Designing a minibinder against CheW

The target is the chemotaxis protein CheW from Betaproteobacteria.

Target sequence: MEAGKHLVKLRDFSTQLAERLKAAPQTAAEPTRLAVRIGAENYLLAMEQAGEIVSVPDIAPVPWTKPWYRGLANVRGRLVGVIDLMQLSGRPPLAADQASQMLVLGEALKVNAAILVTRAFGLRNLKDLEPVGRNGEGAPSWEAGRFRDLNGTVLTELDLGRLVTAEAFASIGI

Starting binder sequence: MEFEEELKKALKSGDPREIVRLFKKREKRSGERALIVFVQLIIQYGDPSAEEYLDIIMELFEELSKQ

Computed backbone of the complex, before any changes:
């Protein structure tokens, strides 16, 4: 019951945001981002690319796939592939105690996938973010820019559209 | 190409025994490649019920891994 309420609240919020975006002028951009932590890294996600955040269910490993492809999971009756974004990005694997939730990608991305997250921790308005530094050389294509919020937290903008179209993402086999 | 279309049809049929049939006829090296295609189809095209498919899929993965 409580898990169902969590999913409904997130979906209701996402639905309301999508309706606001449809009402905006075609050239207007919605400046609000979802802030999530994955291990030691903080990310900003566009609301229209985020689907739902759920507790990590049992993950069934799939043989002959790269280590960042953690396996298959059941999310409310639908089968999704579970991604370790840190490992896919060339960083150490996300530790089990840092993978308490996962973000199921939004339907607009047209993939049945979820990324492991440590937790979602709020919303940020892009207008309140100060650009800081450049992405490191060799940064994955899905890391768009880095910002500092009003609390001094550094966050990287994560473009899930670039993630799901990247060759590294599409090539799951060893 | 023909195998990929058979997997799509089997996924849409809602009958997990079709998935089992397709994989049981394959040699190990062909089965490994087919498993990767199947997983990519789930990511890109599938809408399979996890309640109907997951246990059978995982049994297939185990069988192919032992060969």
């Amino acid at each position: 019951m409580e898990a169902g309420k969590h999913l409904v609240k997130l979906r209701d919020f996402s639905t309301q945001l999508a309706e606001r975006l449809k009402a905006a002028p075609q050239t207007a951009a919605e400046p609000t981002r979802l802030a999530v932590r994955i291990g030691a890294e903080n990310y900003l996600l566009a609301m229209e690319q985020a689907g739902e955040i759920v507790s990590v269910p049992d993950i069934a490993p799939v043989p002959w796939t790269k280590p960042w492809y953690r396996g298959l999971a059941n999310v409310r009756g639908r089968l999704v592939g579970v991604i370790d974004l840190m490992q896919l990005s060339g960083r150490p694997p996300l530790a089990a105690d840092q993978a308490s939730q996962m973000l199921v990608l939004g339907e607009a991305l047209k993939v049945n996938a979820a990324i492991l997250v440590t937790r979602a921790f709020g919303l940020r308005n892009l207008k309140d973010l100060e650009p800081v530094g450049r992405n490191g050389e060799g940064a994955p294509s899905w890391e768009a820019g880095r910002f500092r919020d009003l609390n001094g937290t550094v966050l990287t903008e994560l473009d899930l559209g670039r993630l799901v179209t990247a060759e590294a993402f599409a090539s799951i086999g060893i | 190409m023909e195998f990929e279309e058979e997997l799509k049809k089997a996924l849409k049929s809602g009958d997990p025994r079709e998935i089992v049939r397709l994989f049981k006829k394959r040699e190990k090296r062909s089965g490994e490649r087919a498993l990767i295609v199947f997983v990519q189809l789930i990511i890109q095209y599938g809408d399979p019920s996890a309640e109907e498919y997951l246990d059978i899929i995982m049994e297939l993965f185990e069988e192919l891994s032992k060969q």

Nothing here is measured in a lab; every structure and outcome is a computed prediction.

1. When Ile43→Phe is introduced into the binder, the predicted complex is weaker. Ile43, in helix 3, only grazes the target's Tyr69 and Asn112, and the variant has no reliable pose. A rigid ring may be hard to fit here. The starting design remains the current lead.

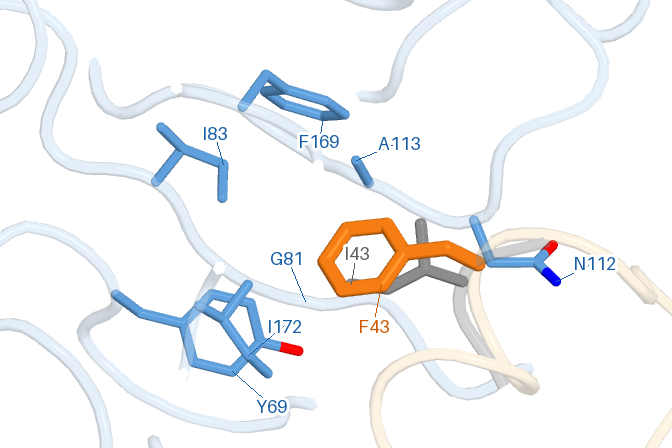
Ile43→Phe near the target's Tyr69, Asn112 and Phe169, with the old side chain gray, the new one orange and target residues blue. Here and below, any dashes link polar atoms that lie close in one sampled model; some don't hold up in repeat predictions, and the text doesn't count them.

2. After Leu64→Val, the binder is predicted to hold the target more loosely than the current lead does. Its Leu64, in helix 4, rests against the target's Trp64. The variant cannot be placed with confidence; perhaps valine is too short to reach the indole ring.

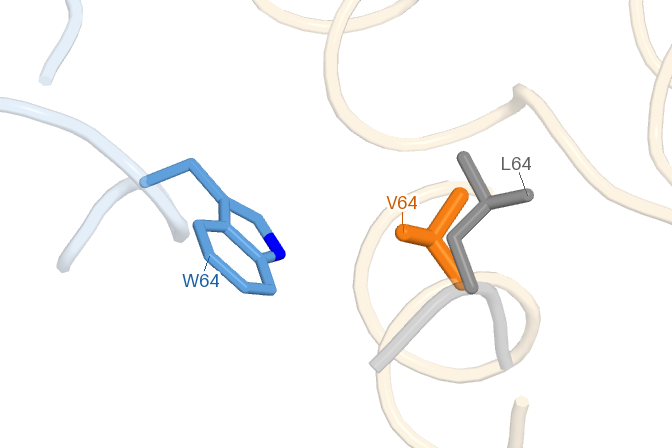
Leu64→Val beside the target's Trp64.

3. When Ile36→Trp is modeled, the complex is destabilized. Ile36, in helix 3, lies against the target's Trp64 and Ile172. No dependable pose emerges with tryptophan, which may be too bulky for that space.

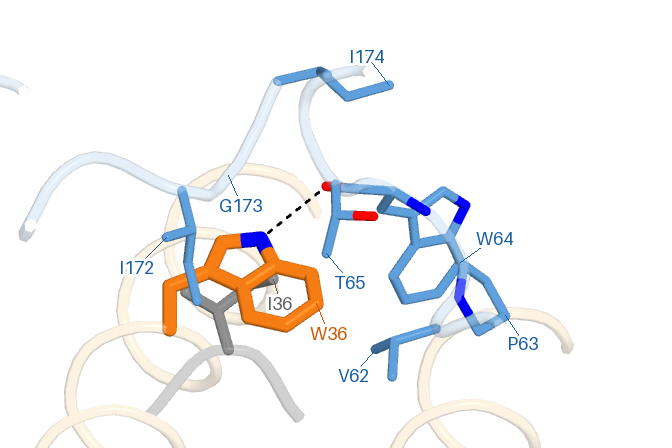
Ile36→Trp near the target's Trp64, Thr65 and Ile172.

4. Swapping in Gln40→Glu/Ile43→Met/Leu64→Phe is expected to give a stronger binder. Met43 nestles against the target's Tyr69 and Phe169 and makes a backbone-to-backbone hydrogen bond with its Asn112. The hydrogen bond from binder position 40 moves from the target's Ala170 backbone to that of Ile172. Phe64 only brushes the target's Trp64, but the binder's Ser65 now touches that ring, and its Pro48 bonds to the target's Leu79 through their backbones. Flexible methionine plausibly suits the aromatic patch, though no replacement can be credited alone. This variant becomes the current lead.

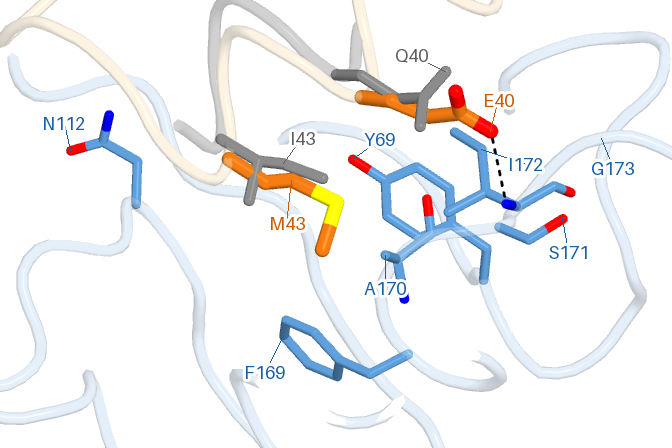
Ile43→Met/Gln40→Glu with the target's Tyr69, Asn112, Phe169 and Ile172.

5. After Met43→Lys/Ala50→Gln, the predicted affinity is lower, and the pose is uncertain. Lysine would bring a charge to the aromatic patch that Met43 covers. Glutamine could crowd the spot where Ala50, in helix 4, meets the target's Asn74 and Leu79 and bonds to its Gly77 backbone. Either could be responsible.

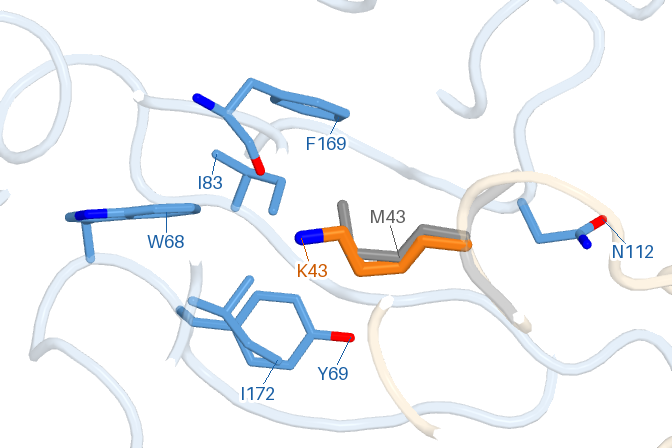
Met43→Lys, laid onto the earlier design's pose, near the target's Tyr69 and Phe169.

6. With Tyr53→Phe/Leu54→Met, the modeled complex is weaker. In helix 4, Tyr53 hardly reaches the target's Leu79, while Leu54 sits against its Leu72 and Leu79. Both replacements are conservative, but the variant has no trustworthy pose, so the contacts cannot tell us why it suffers.

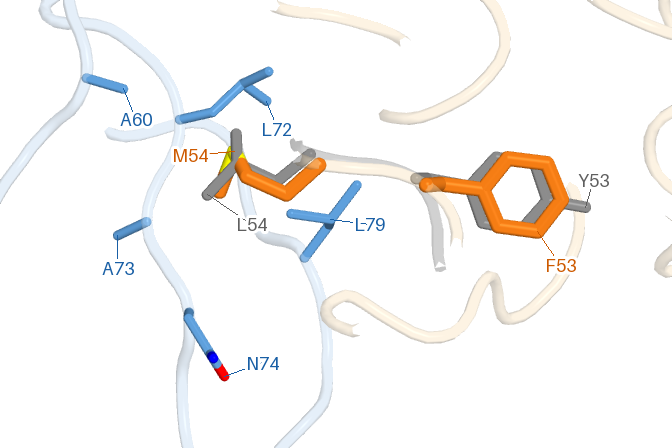
Leu54→Met/Tyr53→Phe near the target's Leu72 and Leu79.

7. After Tyr45→Phe/Pro48→Ala/Met58→Ala, the binder's predicted grip is looser than the current lead's. Position 45 still only skims the target's Asn112, but Ala48 lacks the backbone bond to its Leu79, and Ala58 no longer reaches its Ala60. The binder's Ile57, Phe61 and Ser65 also lose contacts, while Val39 and Ala50 gain some. Thinner packing along helix 4 may outweigh those gains.

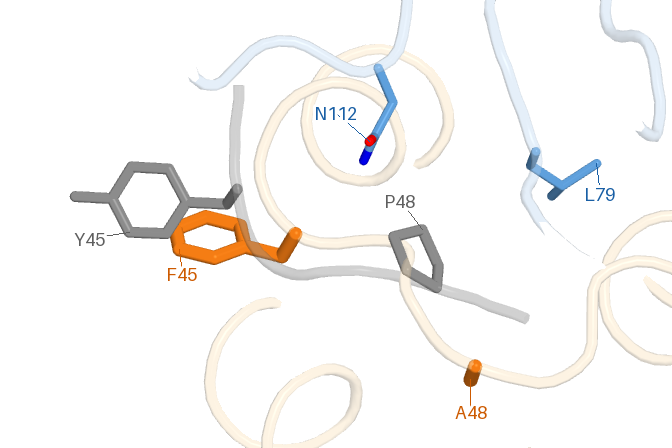
Pro48→Ala/Tyr45→Phe near the target's Leu79 and Asn112.

8. Modeling Glu32→Arg stabilizes the complex. Both side chains lie against the target's Trp64 from helix 3, so the contacts alone do not explain the gain. Arginine's long chain and flat, positive tip may suit the electron-rich ring better than a carboxylate does. This variant is the new current lead.

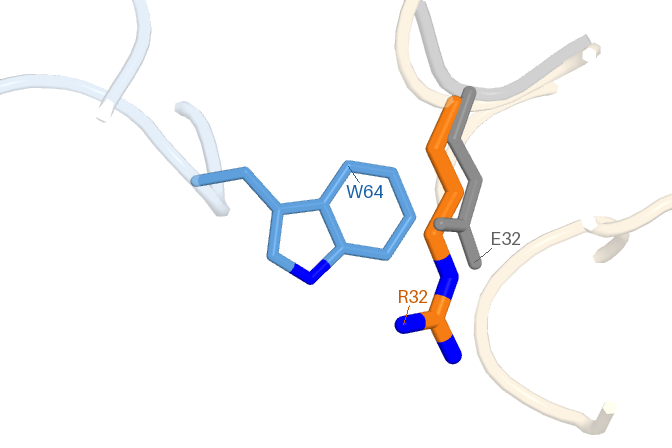
Glu32→Arg beside the target's Trp64.

9. Swapping in Gly14→Lys/Arg29→Lys/Ser49→Ala leaves a weaker predicted binder. All three sit in loops, and positions 14 and 29 make no lasting target contact before or after. Ala49 still grazes the target's Gly77 but no longer its Leu79, and the binder's Pro48 loses its backbone bond to Leu79. That loss may matter, but it cannot be traced to one replacement.

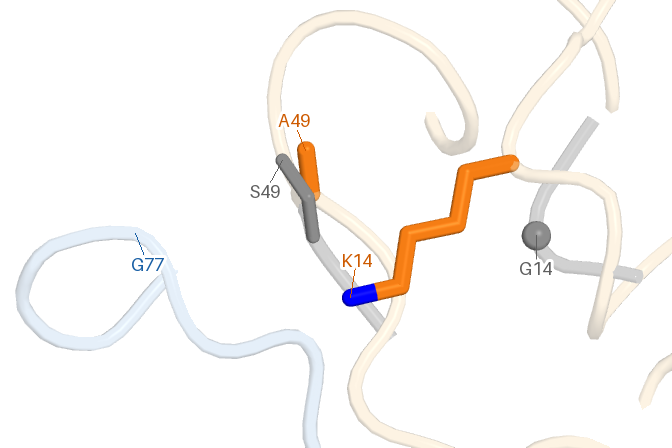
Ser49→Ala/Gly14→Lys, with the target's Gly77.

10. After Ile36→Val/Phe61→Lys, the computed affinity is higher. Val36 keeps the target's Trp64 and Ile172 and adds Thr65, consistent with a site that prefers a compact side chain. Lys61, in helix 4, gives up packing against the target's Val62 and Trp64, keeps Pro63, and hydrogen-bonds to the target's Pro61 backbone. The binder's Ser65 slips off the tryptophan. Both replacements pass into the current lead, their separate effects unknown.

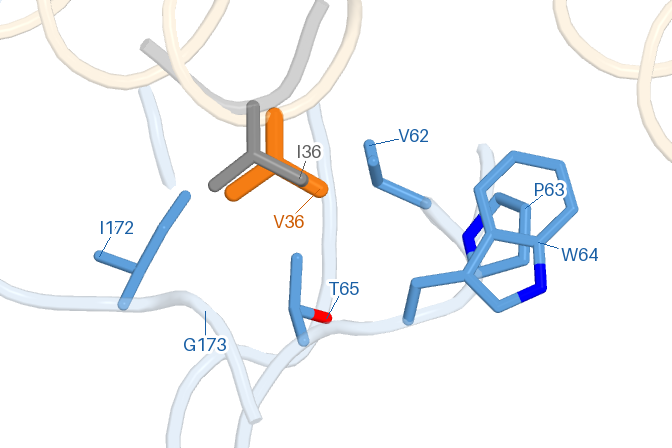
Ile36→Val near the target's Trp64, Thr65 and Ile172.

11. When Arg32→Val is introduced, the predicted complex is much weaker. Valine still touches the target's Trp64, but the binder's Phe64, which packs against that ring in the current lead, loses its hold. A long side chain at 32 may help seat the tryptophan between the binder's helices.

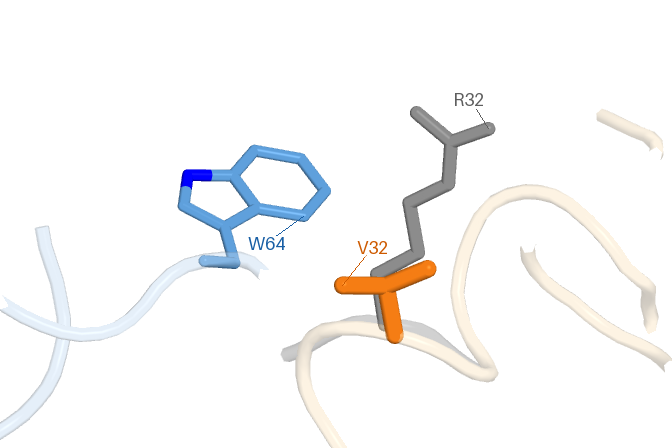
Arg32→Val beside the target's Trp64.

12. After Met43→Phe/Gln44→Leu, the binder is expected to hold on more loosely than the current lead. Phe43 keeps methionine's contacts and adds the target's Gly81, Ile83 and Ile172, while Leu44 settles against its Phe169 and Ala170. However, the binder's Val36 loses Ile172 and its Ile42 loses Leu79, even as Pro48 gains Leu79. As the first variant also suggests, a ring at 43 may disturb the seating of helix 3. More contact need not mean a better fit.

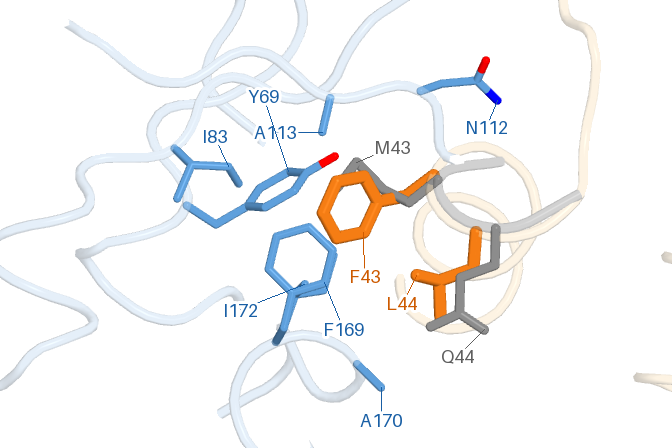
Met43→Phe/Gln44→Leu with the target's Tyr69, Ile83, Phe169 and Ala170.

13. When Pro48→Gly/Lys61→Gln is modeled, the complex is stabilized. Gly48 gives up the backbone bond to the target's Leu79, and Gln61 trades the bond to the target's Pro61 for contact with its Trp64. Meanwhile the binder's Met43 adds a hydrogen bond to the target's Asn112, and Ala50 meets its Arg78. Glycine's flexibility may let the loop and its neighbors settle. This variant becomes the current lead.

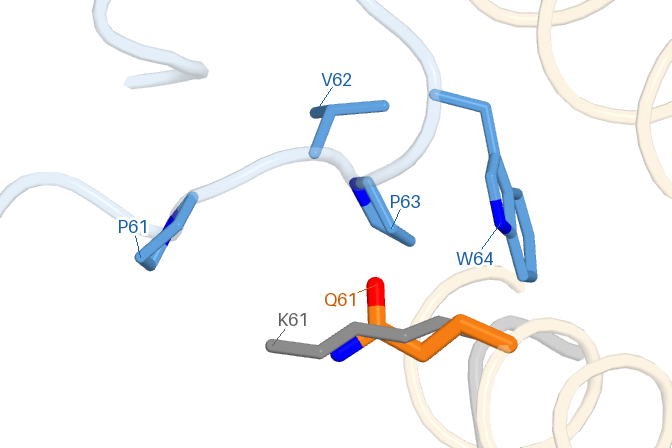
Lys61→Gln near the target's Pro61, Pro63 and Trp64.

14. Swapping in Ser49→Ala makes a stronger predicted binder. Serine only brushes the target's Gly77, whereas alanine forms a backbone-to-backbone hydrogen bond with it. The same replacement made no such bond in variant 9, so its benefit may depend on the neighboring Gly48, or have been masked there by the other replacements. It joins the current lead.

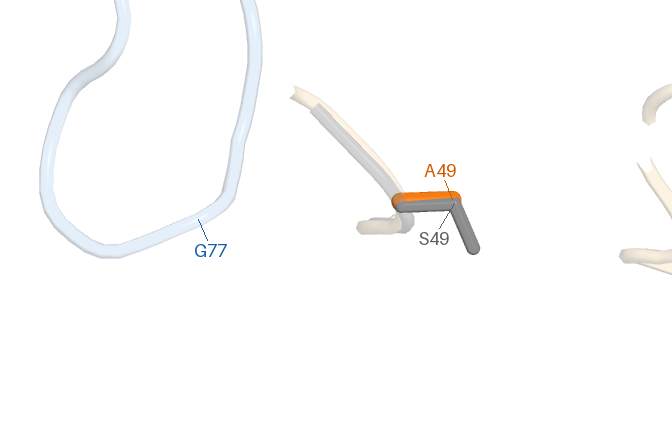
Ser49→Ala near the target's Gly77, with the old binder laid onto the new pose.

15. After Gln61→Lys, the predicted affinity is about the same. Lysine keeps contact with the target's Pro63 but leaves its Trp64. The position appears to accept either long polar side chain, which points to Gly48 as the likelier source of the gain in variant 13. The current lead keeps glutamine.

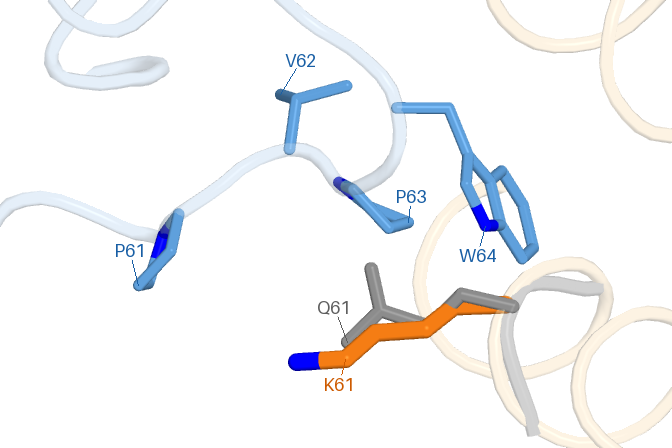
Gln61→Lys near the target's Pro63 and Trp64.

16. With Arg26→Leu/Gln61→Lys, the predicted complex is much weaker and has no credible pose. Lys61 alone made little difference, so suspicion falls on Leu26. The binder's Arg26 sits in a loop without any sustained target contact, so the interface offers no explanation; it may support the binder's own fold.

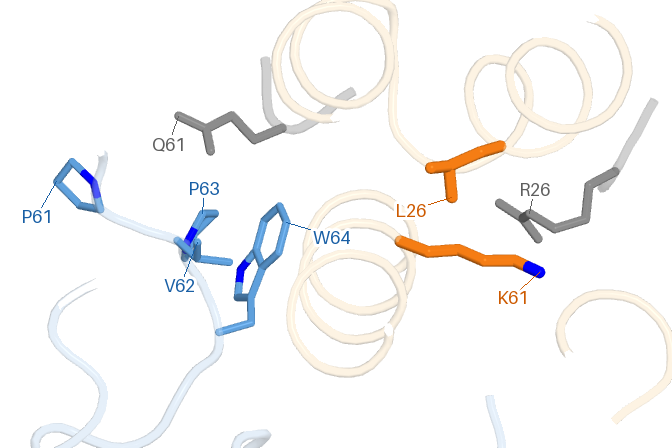
Gln61→Lys/Arg26→Leu, laid onto the earlier design's pose, with the target's Pro63 and Trp64.

The best design is variant 14, predicted to bind far better than the start, with a confidently modeled interface. It carries Glu32→Arg/Ile36→Val/Gln40→Glu/Ile43→Met/Pro48→Gly/Ser49→Ala/Phe61→Gln/Leu64→Phe.

Final binder sequence: MEFEEELKKALKSGDPREIVRLFKKREKRSGRRALVVFVELIMQYGDGAAEEYLDIIMELQEEFSKQ

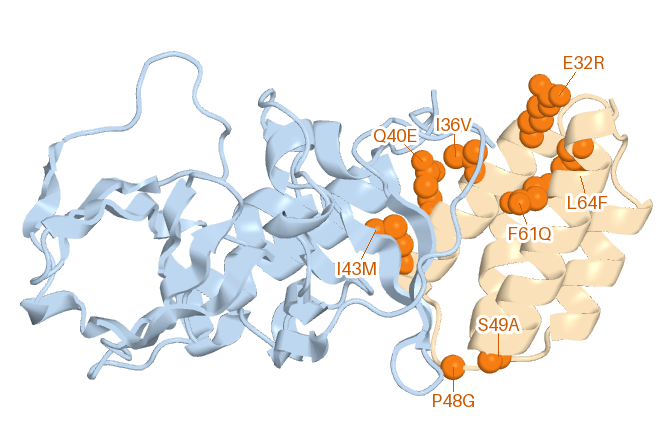
The final complex, with the target pale blue, the binder pale orange and side chains that differ from the start as orange spheres.

The predictions favor a binder that surrounds the target's Trp64, using a long arginine at 32, Leu35, a compact aliphatic residue at 36, and leucine or phenylalanine at 64. Nearby, binder position 61 takes glutamine or lysine. The target's Tyr69, Phe169 and Ile172 form a hydrophobic patch suited to the binder's Val39 and a flexible, uncharged Met43, with Glu40 bonding to the Ile172 backbone. The binder's Ile42 and Leu54 cover the target's Leu79, and Leu54 also meets its Leu72. Backbone hydrogen bonds complete the site: binder positions 42, 43 and 46 engage the target's Asn112, and small alanines at 49 and 50, following a flexible Gly48, engage its Gly77.

The predictions argue against valine at binder positions 32 or 64, tryptophan at 36 and phenylalanine at 43. Lysine at 43, glutamine at 50 and changes at 53, 54 or 58 are also suspect, though tested only in combination. Arg26 is best kept, even though it lies outside the modeled interface.